Q: The target is a MalT-like TPR region domain-containing protein from asterids: MGAESEQLVLPLFALGNLLIKEGKTTDAENAFLRILNIYKILYGEGDERVGMTMCSLANVKCAEGNVDDAILLYQNALLLLKDSKNVSSNNGRIEKVMIDLAELLHSVGRGKEGRELLEECLLITEQHRGKEHPDTVTHLMNLATSYSRSKNFVEAERLLRTSLKIMSKTVSPDDQSISFPMLNLAVTLYNLDQNEEAEQLALEVLLIREKSFGKDSLPVGEALDCLVSIQSRLGKDDKELLGHLQRVLKIQEKAFGNDSEEYSVLEVDHEIEEYASIIHSALAVDKELQPEKVTKQMLLVDGSF

The starting minibinder is: MTPEKALAYVLEIFLSSPSAPEDEGLNERFMELLRQYFKAKTKLEKYRLIRAMISVVIERLDNAERRAQ

Folding the sequences together gives this model.
Amino acid sequence: MGAESEQLVLPLFALGNLLIKEGKTTDAENAFLRILNIYKILYGEGDERVGMTMCSLANVKCAEGNVDDAILLYQNALLLLKDSKNVSSNNGRIEKVMIDLAELLHSVGRGKEGRELLEECLLITEQHRGKEHPDTVTHLMNLATSYSRSKNFVEAERLLRTSLKIMSKTVSPDDQSISFPMLNLAVTLYNLDQNEEAEQLALEVLLIREKSFGKDSLPVGEALDCLVSIQSRLGKDDKELLGHLQRVLKIQEKAFGNDSEEYSVLEVDHEIEEYASIIHSALAVDKELQPEKVTKQMLLVDGSF
Amino acid sequence: MTPEKALAYVLEIFLSSPSAPEDEGLNERFMELLRQYFKAKTKLEKYRLIRAMISVVIERLDNAERRAQ
Repeated sequence: MGAESEQLVLPLFALGNLLIKEGKTTDAENAFLRILNIYKILYGEGDERVGMTMCSLANVKCAEGNVDDAILLYQNALLLLKDSKNVSSNNGRIEKVMIDLAELLHSVGRGKEGRELLEECLLITEQHRGKEHPDTVTHLMNLATSYSRSKNFVEAERLLRTSLKIMSKTVSPDDQSISFPMLNLAVTLYNLDQNEEAEQLALEVLLIREKSFGKDSLPVGEALDCLVSIQSRLGKDDKELLGHLQRVLKIQEKAFGNDSEEYSVLEVDHEIEEYASIIHSALAVDKELQPEKVTKQMLLVDGSF
Repeated sequence: MTPEKALAYVLEIFLSSPSAPEDEGLNERFMELLRQYFKAKTKLEKYRLIRAMISVVIERLDNAERRAQ
């Protein structure tokens, strides 16, 4: 053997992943490059194991903030996996790489390329498993998210309604899984200024998630966050809106309770008193105060926008 | 929900809702909580202060409802 033994792959893989978690990305890269060299020598440069190791290197590049390098590695990995002798057994791996690559492409403003990969996933799954398979619903939802990131809410709505129609045939209307596309549809309708239907959906999501996850759960907080935005736009009762907001904040407070991170805070003692005086004066003048004016004054005092 | 977005909702309601002389103490408490908010160094502290501000605004809204009956 002119190279390192294949027995080292498992220890090197474990080491590389631990080093990513510790932020030691140069050392993590070296560990995965050693694996890559072992596999290239043993199985050849076109082997699927080389492709999967490239995915591990892409994760290192993501941890470094080198997203463009990660994209290239995923693209090369995808070529190797598609050309491998075990293509049929690799379909699940190929789909995962395509979804991960689409996510990276979206993060750098190449969302159209990402969407093309997701459309390919959808077509493959429709052909092999049928248009109403649960995996088909997953791909429809991924496509809807892609369109939402590009602000094409009309297409996102269509895909989410299709997803919900399919799910209505296979899951109970109060199954917790239906709440996820339903909340996405509520957000989508909010962005389309269809606020009454968005509220109805968000309220239904809230009920489903309260039953399934508990009233103080993070999924309930997500529904309440959406509902606050919708009800604010609709001009709903202030006490109801404040009640929902208080619940969101309590949920987020509990989630941060064990992980207090210090804010970057400007010292503004003099400016704090000036800001409080501005708000106090506004209260004395007129109830028809413009929210835009108050927000502008907050920006001048806080300096963090 | 960021602290800044939550505060904006609370301020908009506070500034647009009715206030009467009986609410002077509540208004003073709101202003003190707002001062503490800008001195706060953590998101956790900011969330707690905003929740206290919400309680003050709800009490003032309750007073306004009582006066209307």

A: All structures and outcomes discussed here are computed predictions, plausible but not verified by measurement.

Q: Is the binder substitution K43P harmful or helpful to the complex?

A: Very harmful, by prediction. In helix 3, binder K43 rests against target F256 and Y263, whereas the proline variant cannot be placed reliably. Losing a long, positive side chain may be responsible, as may proline's constraint on the backbone.

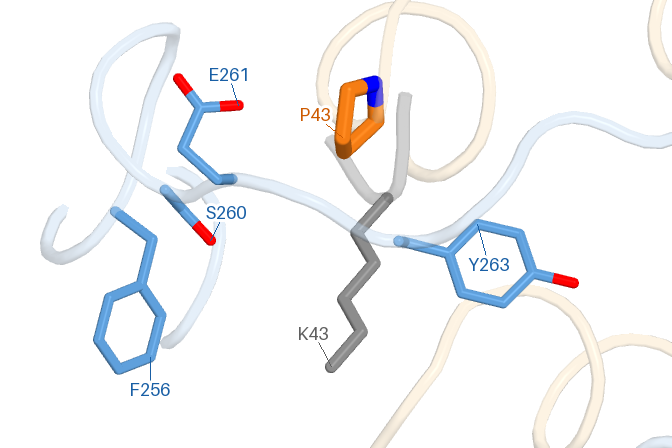
K43P near target F256 and Y263, with the old side chain gray, the new one orange and target residues blue. These views use one predicted model apiece and draw its polar contacts as dashes; only those that persist from model to model count as bonds in the text.

Q: Does Y9F undermine what the working design already does well?

A: No, it is predicted to keep pace, and is not adopted. The ring in helix 1 still lies against target V228 and S232 but loses its hydrogen bond to S229, suggesting that the hydroxyl is dispensable.

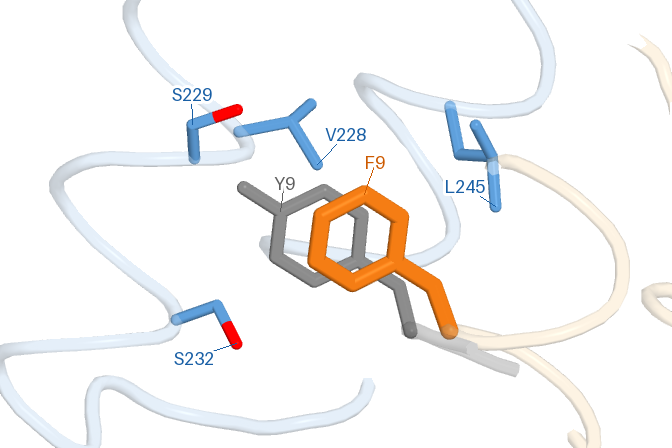
Y9F beside target V228, S229 and S232.

Q: Would D62A be worth keeping for binding purposes?

A: No, predicted binding declines. Binder D62, in helix 3, forms a salt bridge with target K239. Alanine cannot, and the variant's placement becomes uncertain, so this charge pair probably helps anchor the helix.

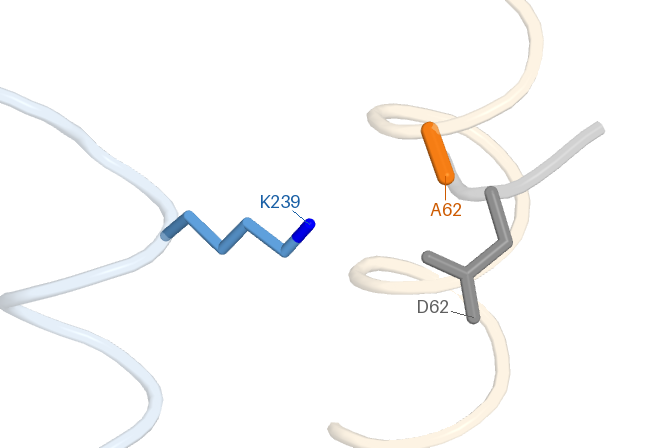
D62A with target K239.

Q: For the K41Y variant, which way does binding move?

A: Neither way appreciably, as modelled, so K41 stays. This binder loop residue shares a backbone hydrogen bond with target Y263, while tyrosine only grazes Y263 and V265. That bond appears not to be essential.

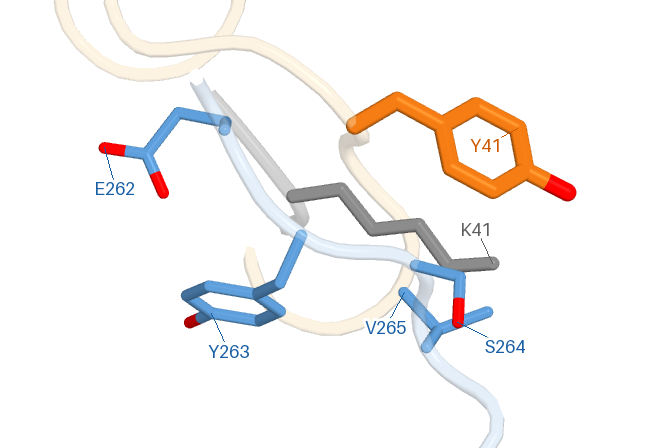
K41Y near target Y263 and V265.

Q: Does K43R harm or help the complex?

A: It is predicted to help, and this variant becomes the working design. Arginine keeps lysine's contact with target F256 but not Y263. Elsewhere, binder M1 gains packing against target V228, and binder R51 against target E253. The benefit may come from these adjustments, since the local contacts alone do not explain it.

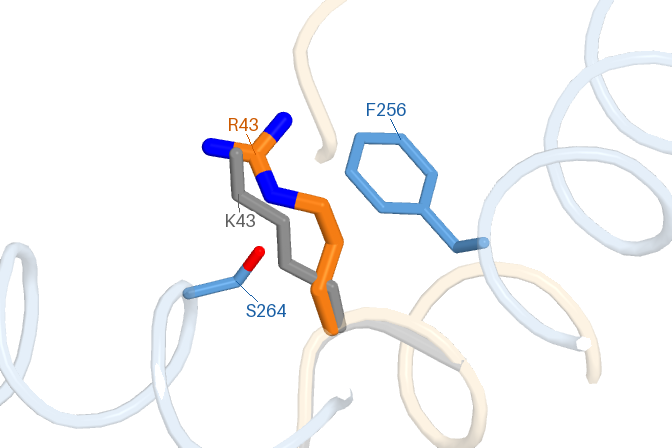
K43R near target F256 and S264, with the old binder superimposed on the new pose.

Q: Does L44K undermine the working design?

A: No, predicted binding holds level, and L44 is retained. Lysine preserves this helix 3 position's contact with target E253 and adds G257, but forms no salt bridge. Binder R51 loses its packing against target E253, perhaps cancelling any gain.

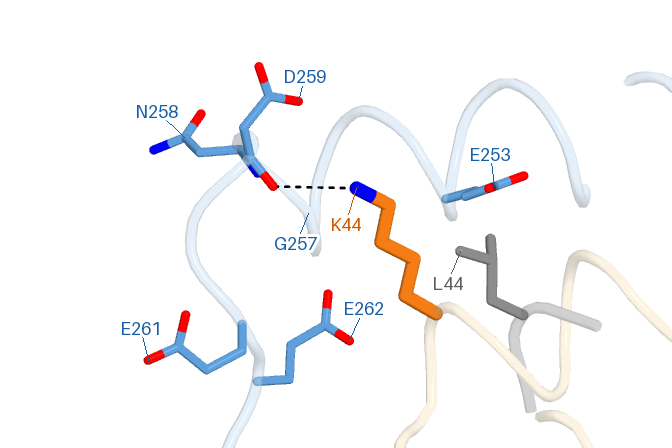
L44K beside target E253 and G257.

Q: If S55R were adopted, would it be worth keeping?

A: No, predicted binding falls sharply. Binder S55, in helix 3, hydrogen-bonds to target Q246, but arginine finds no lasting partner. The binder moves, and its Y47 loses contacts with target Q252 and F256. A small polar side chain seems to fit here better than a long charged one.

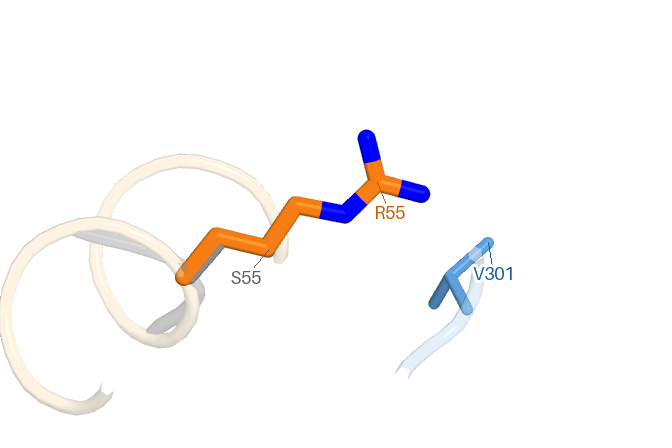
S55R with target V301, the old binder overlaid on the new pose.

Q: In which direction does A8E take binding?

A: Steeply downward, in the prediction. Binder A8, in helix 1, sits against target T295, whereas glutamate merely brushes L299. A snug spot for a methyl group probably accommodates a larger, negative side chain poorly.

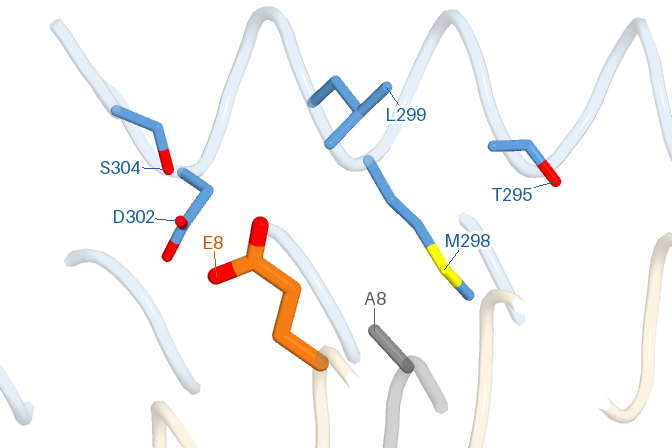
A8E near target T295, L299 and D302.

Q: Is Y9N helpful or harmful?

A: It is predicted to be very harmful. Tyrosine's packing against target V228 and S232 gives way to faint contact with these and L245, and binder F38, Y47 and R51 also lose contacts. Since phenylalanine is tolerated, the aromatic ring is probably what matters.

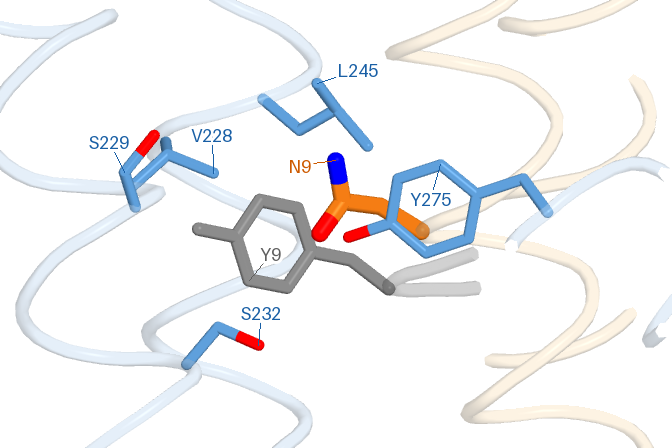
Y9N among target V228, S232 and L245.

Q: Does I54R undercut what the working design does well?

A: Yes, it is expected to weaken binding. Binder I54, in helix 3, nestles among target L242, L245 and Q246. Arginine holds no consistent contact, and the binder docks differently, plausibly because this largely nonpolar patch disfavors a charge.

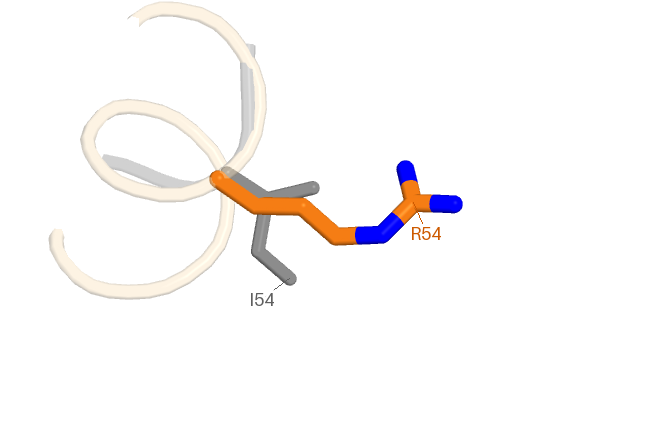
I54R, with the old binder overlaid on the new pose and no target residue near enough to draw.

Q: Would K5E be worth keeping?

A: No, modelled binding drops a great deal. In helix 1, lysine only skims target S229, and glutamate only skims K287, while binder M1 loses contact with target V248. These small changes hardly explain the drop. Repulsion is possible, since binder K5 pairs with target D225 in both Y9 variants.

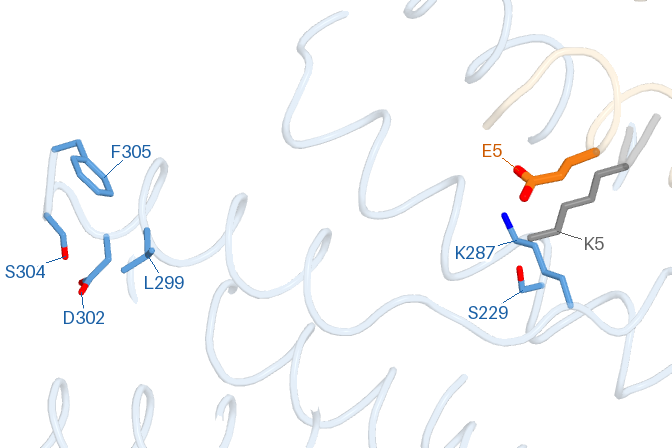
K5E with target S229, K287 and D302.

Q: What is the direction of any change with V10R?

A: Strongly downward, as computed. Binder V10, in helix 1, lightly touches target L242 and L245, and with arginine no dependable arrangement emerges. As at binder position 54, a bulky charge may be unwelcome beside these leucines.

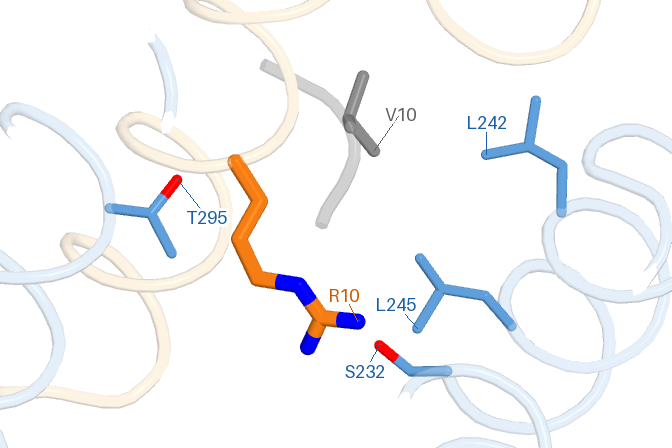
V10R near target L242 and L245, with the variant superimposed on the earlier design's pose.

Q: Is I50Y harmful or helpful to the complex?

A: Markedly harmful, by prediction. Both side chains reach target L249 from helix 3, but with tyrosine, binder R51 loses packing against target L249 and E253, and binder F38 against target Y275. The larger ring may disturb the surrounding fit.

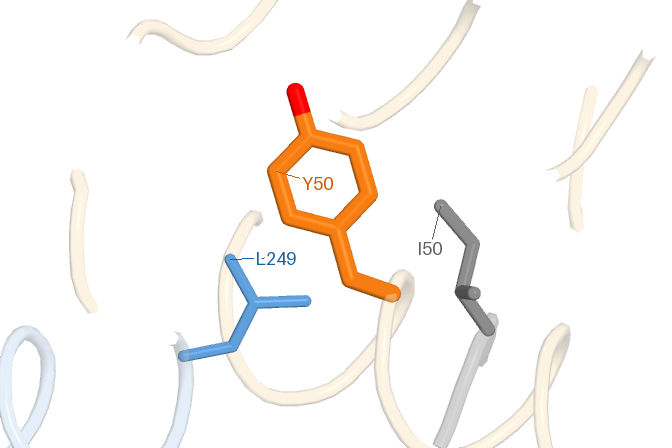
I50Y beside target L249.

Q: Does E12R undermine the working design's strengths?

A: No, it is predicted to build on them, and joins K43R in the working design. In helix 1, glutamate only grazes target P291 and T295. Arginine forms a salt bridge with target E271, hydrogen-bonds to S232 and lies along I272 and Y275, so both its charge and its length probably count. The binder also repositions: its M1 gains a backbone hydrogen bond with target Y263, its E4 meets target H280, and its K5 pairs with target E273.

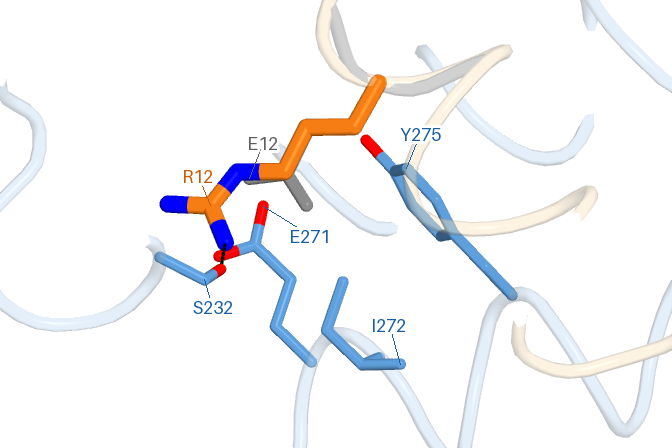
E12R among target S232, E271, I272 and Y275, with the old binder overlaid on the new pose.

Q: Would I58A be worth adopting?

A: Not especially; predicted binding barely changes, so I58 stays. In helix 3, isoleucine presses against target L242, which alanine scarcely reaches, suggesting that bulk here is optional. The binder shifts, with its K5 trading target E273 for D225.

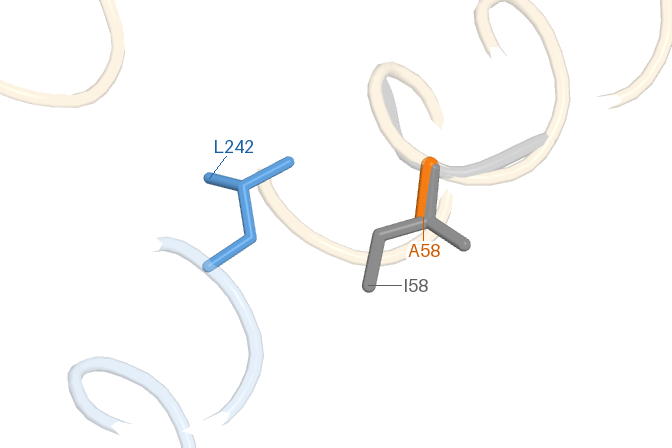
I58A beside target L242, with the old binder superimposed on the new pose.

Q: Which way does binding go with L44Y?

A: No clear change is predicted, and L44 stays. Tyrosine contacts target E253, as leucine and lysine do, so this position looks tolerant. The binder again shifts, and its M1, E4 and K5 lose their newly gained contacts. Others form with target D225 and S229, which may compensate.

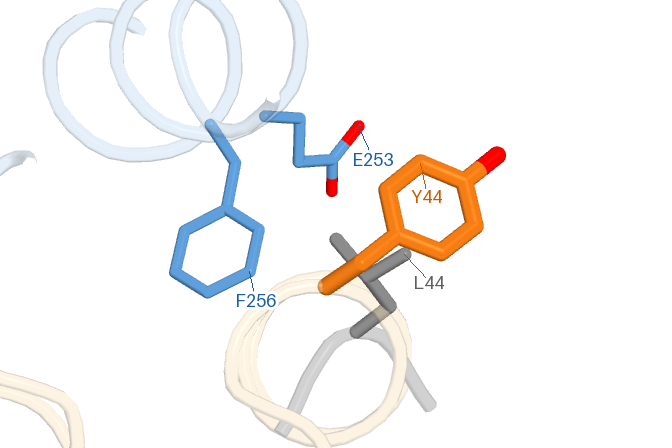
L44Y near target E253 and F256, with the old binder overlaid on the new pose.

Q: Which design comes out best overall?

A: The one carrying K43R and E12R. It is predicted to bind far better than the starting design, with a confidently modelled interface: MTPEKALAYVLRIFLSSPSAPEDEGLNERFMELLRQYFKAKTRLEKYRLIRAMISVVIERLDNAERRAQ

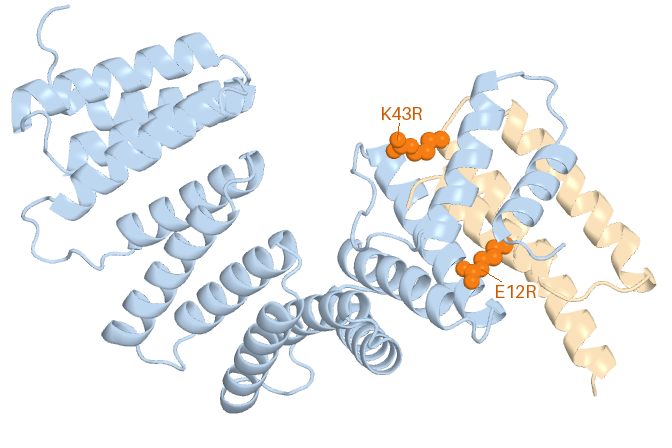
The whole final complex, with the target pale blue, the binder pale orange and the K43R and E12R side chains as orange spheres.

Q: What does this target want from a binder?

A: The predictions favor a nonpolar core flanked by complementary charges. Binder I50 and I54 cover target L242, L245 and L249, while an aromatic ring at binder position 9 meets target V228 and S232. Arginine is favored at binder positions 12 and 43, which pair with target E271 and E262, respectively, in the final complex. Binder K5 is best left positive, and binder D62 acidic to meet target K239. Small side chains suit binder A8 and S55, the latter hydrogen-bonding to target Q246.

Binder positions 41, 44 and 58 tolerate the substitutions tried. The predictions disfavor arginine at binder positions 10, 54 and 55, glutamate at 5 and 8, asparagine at 9, proline at 43, tyrosine at 50 and alanine at 62.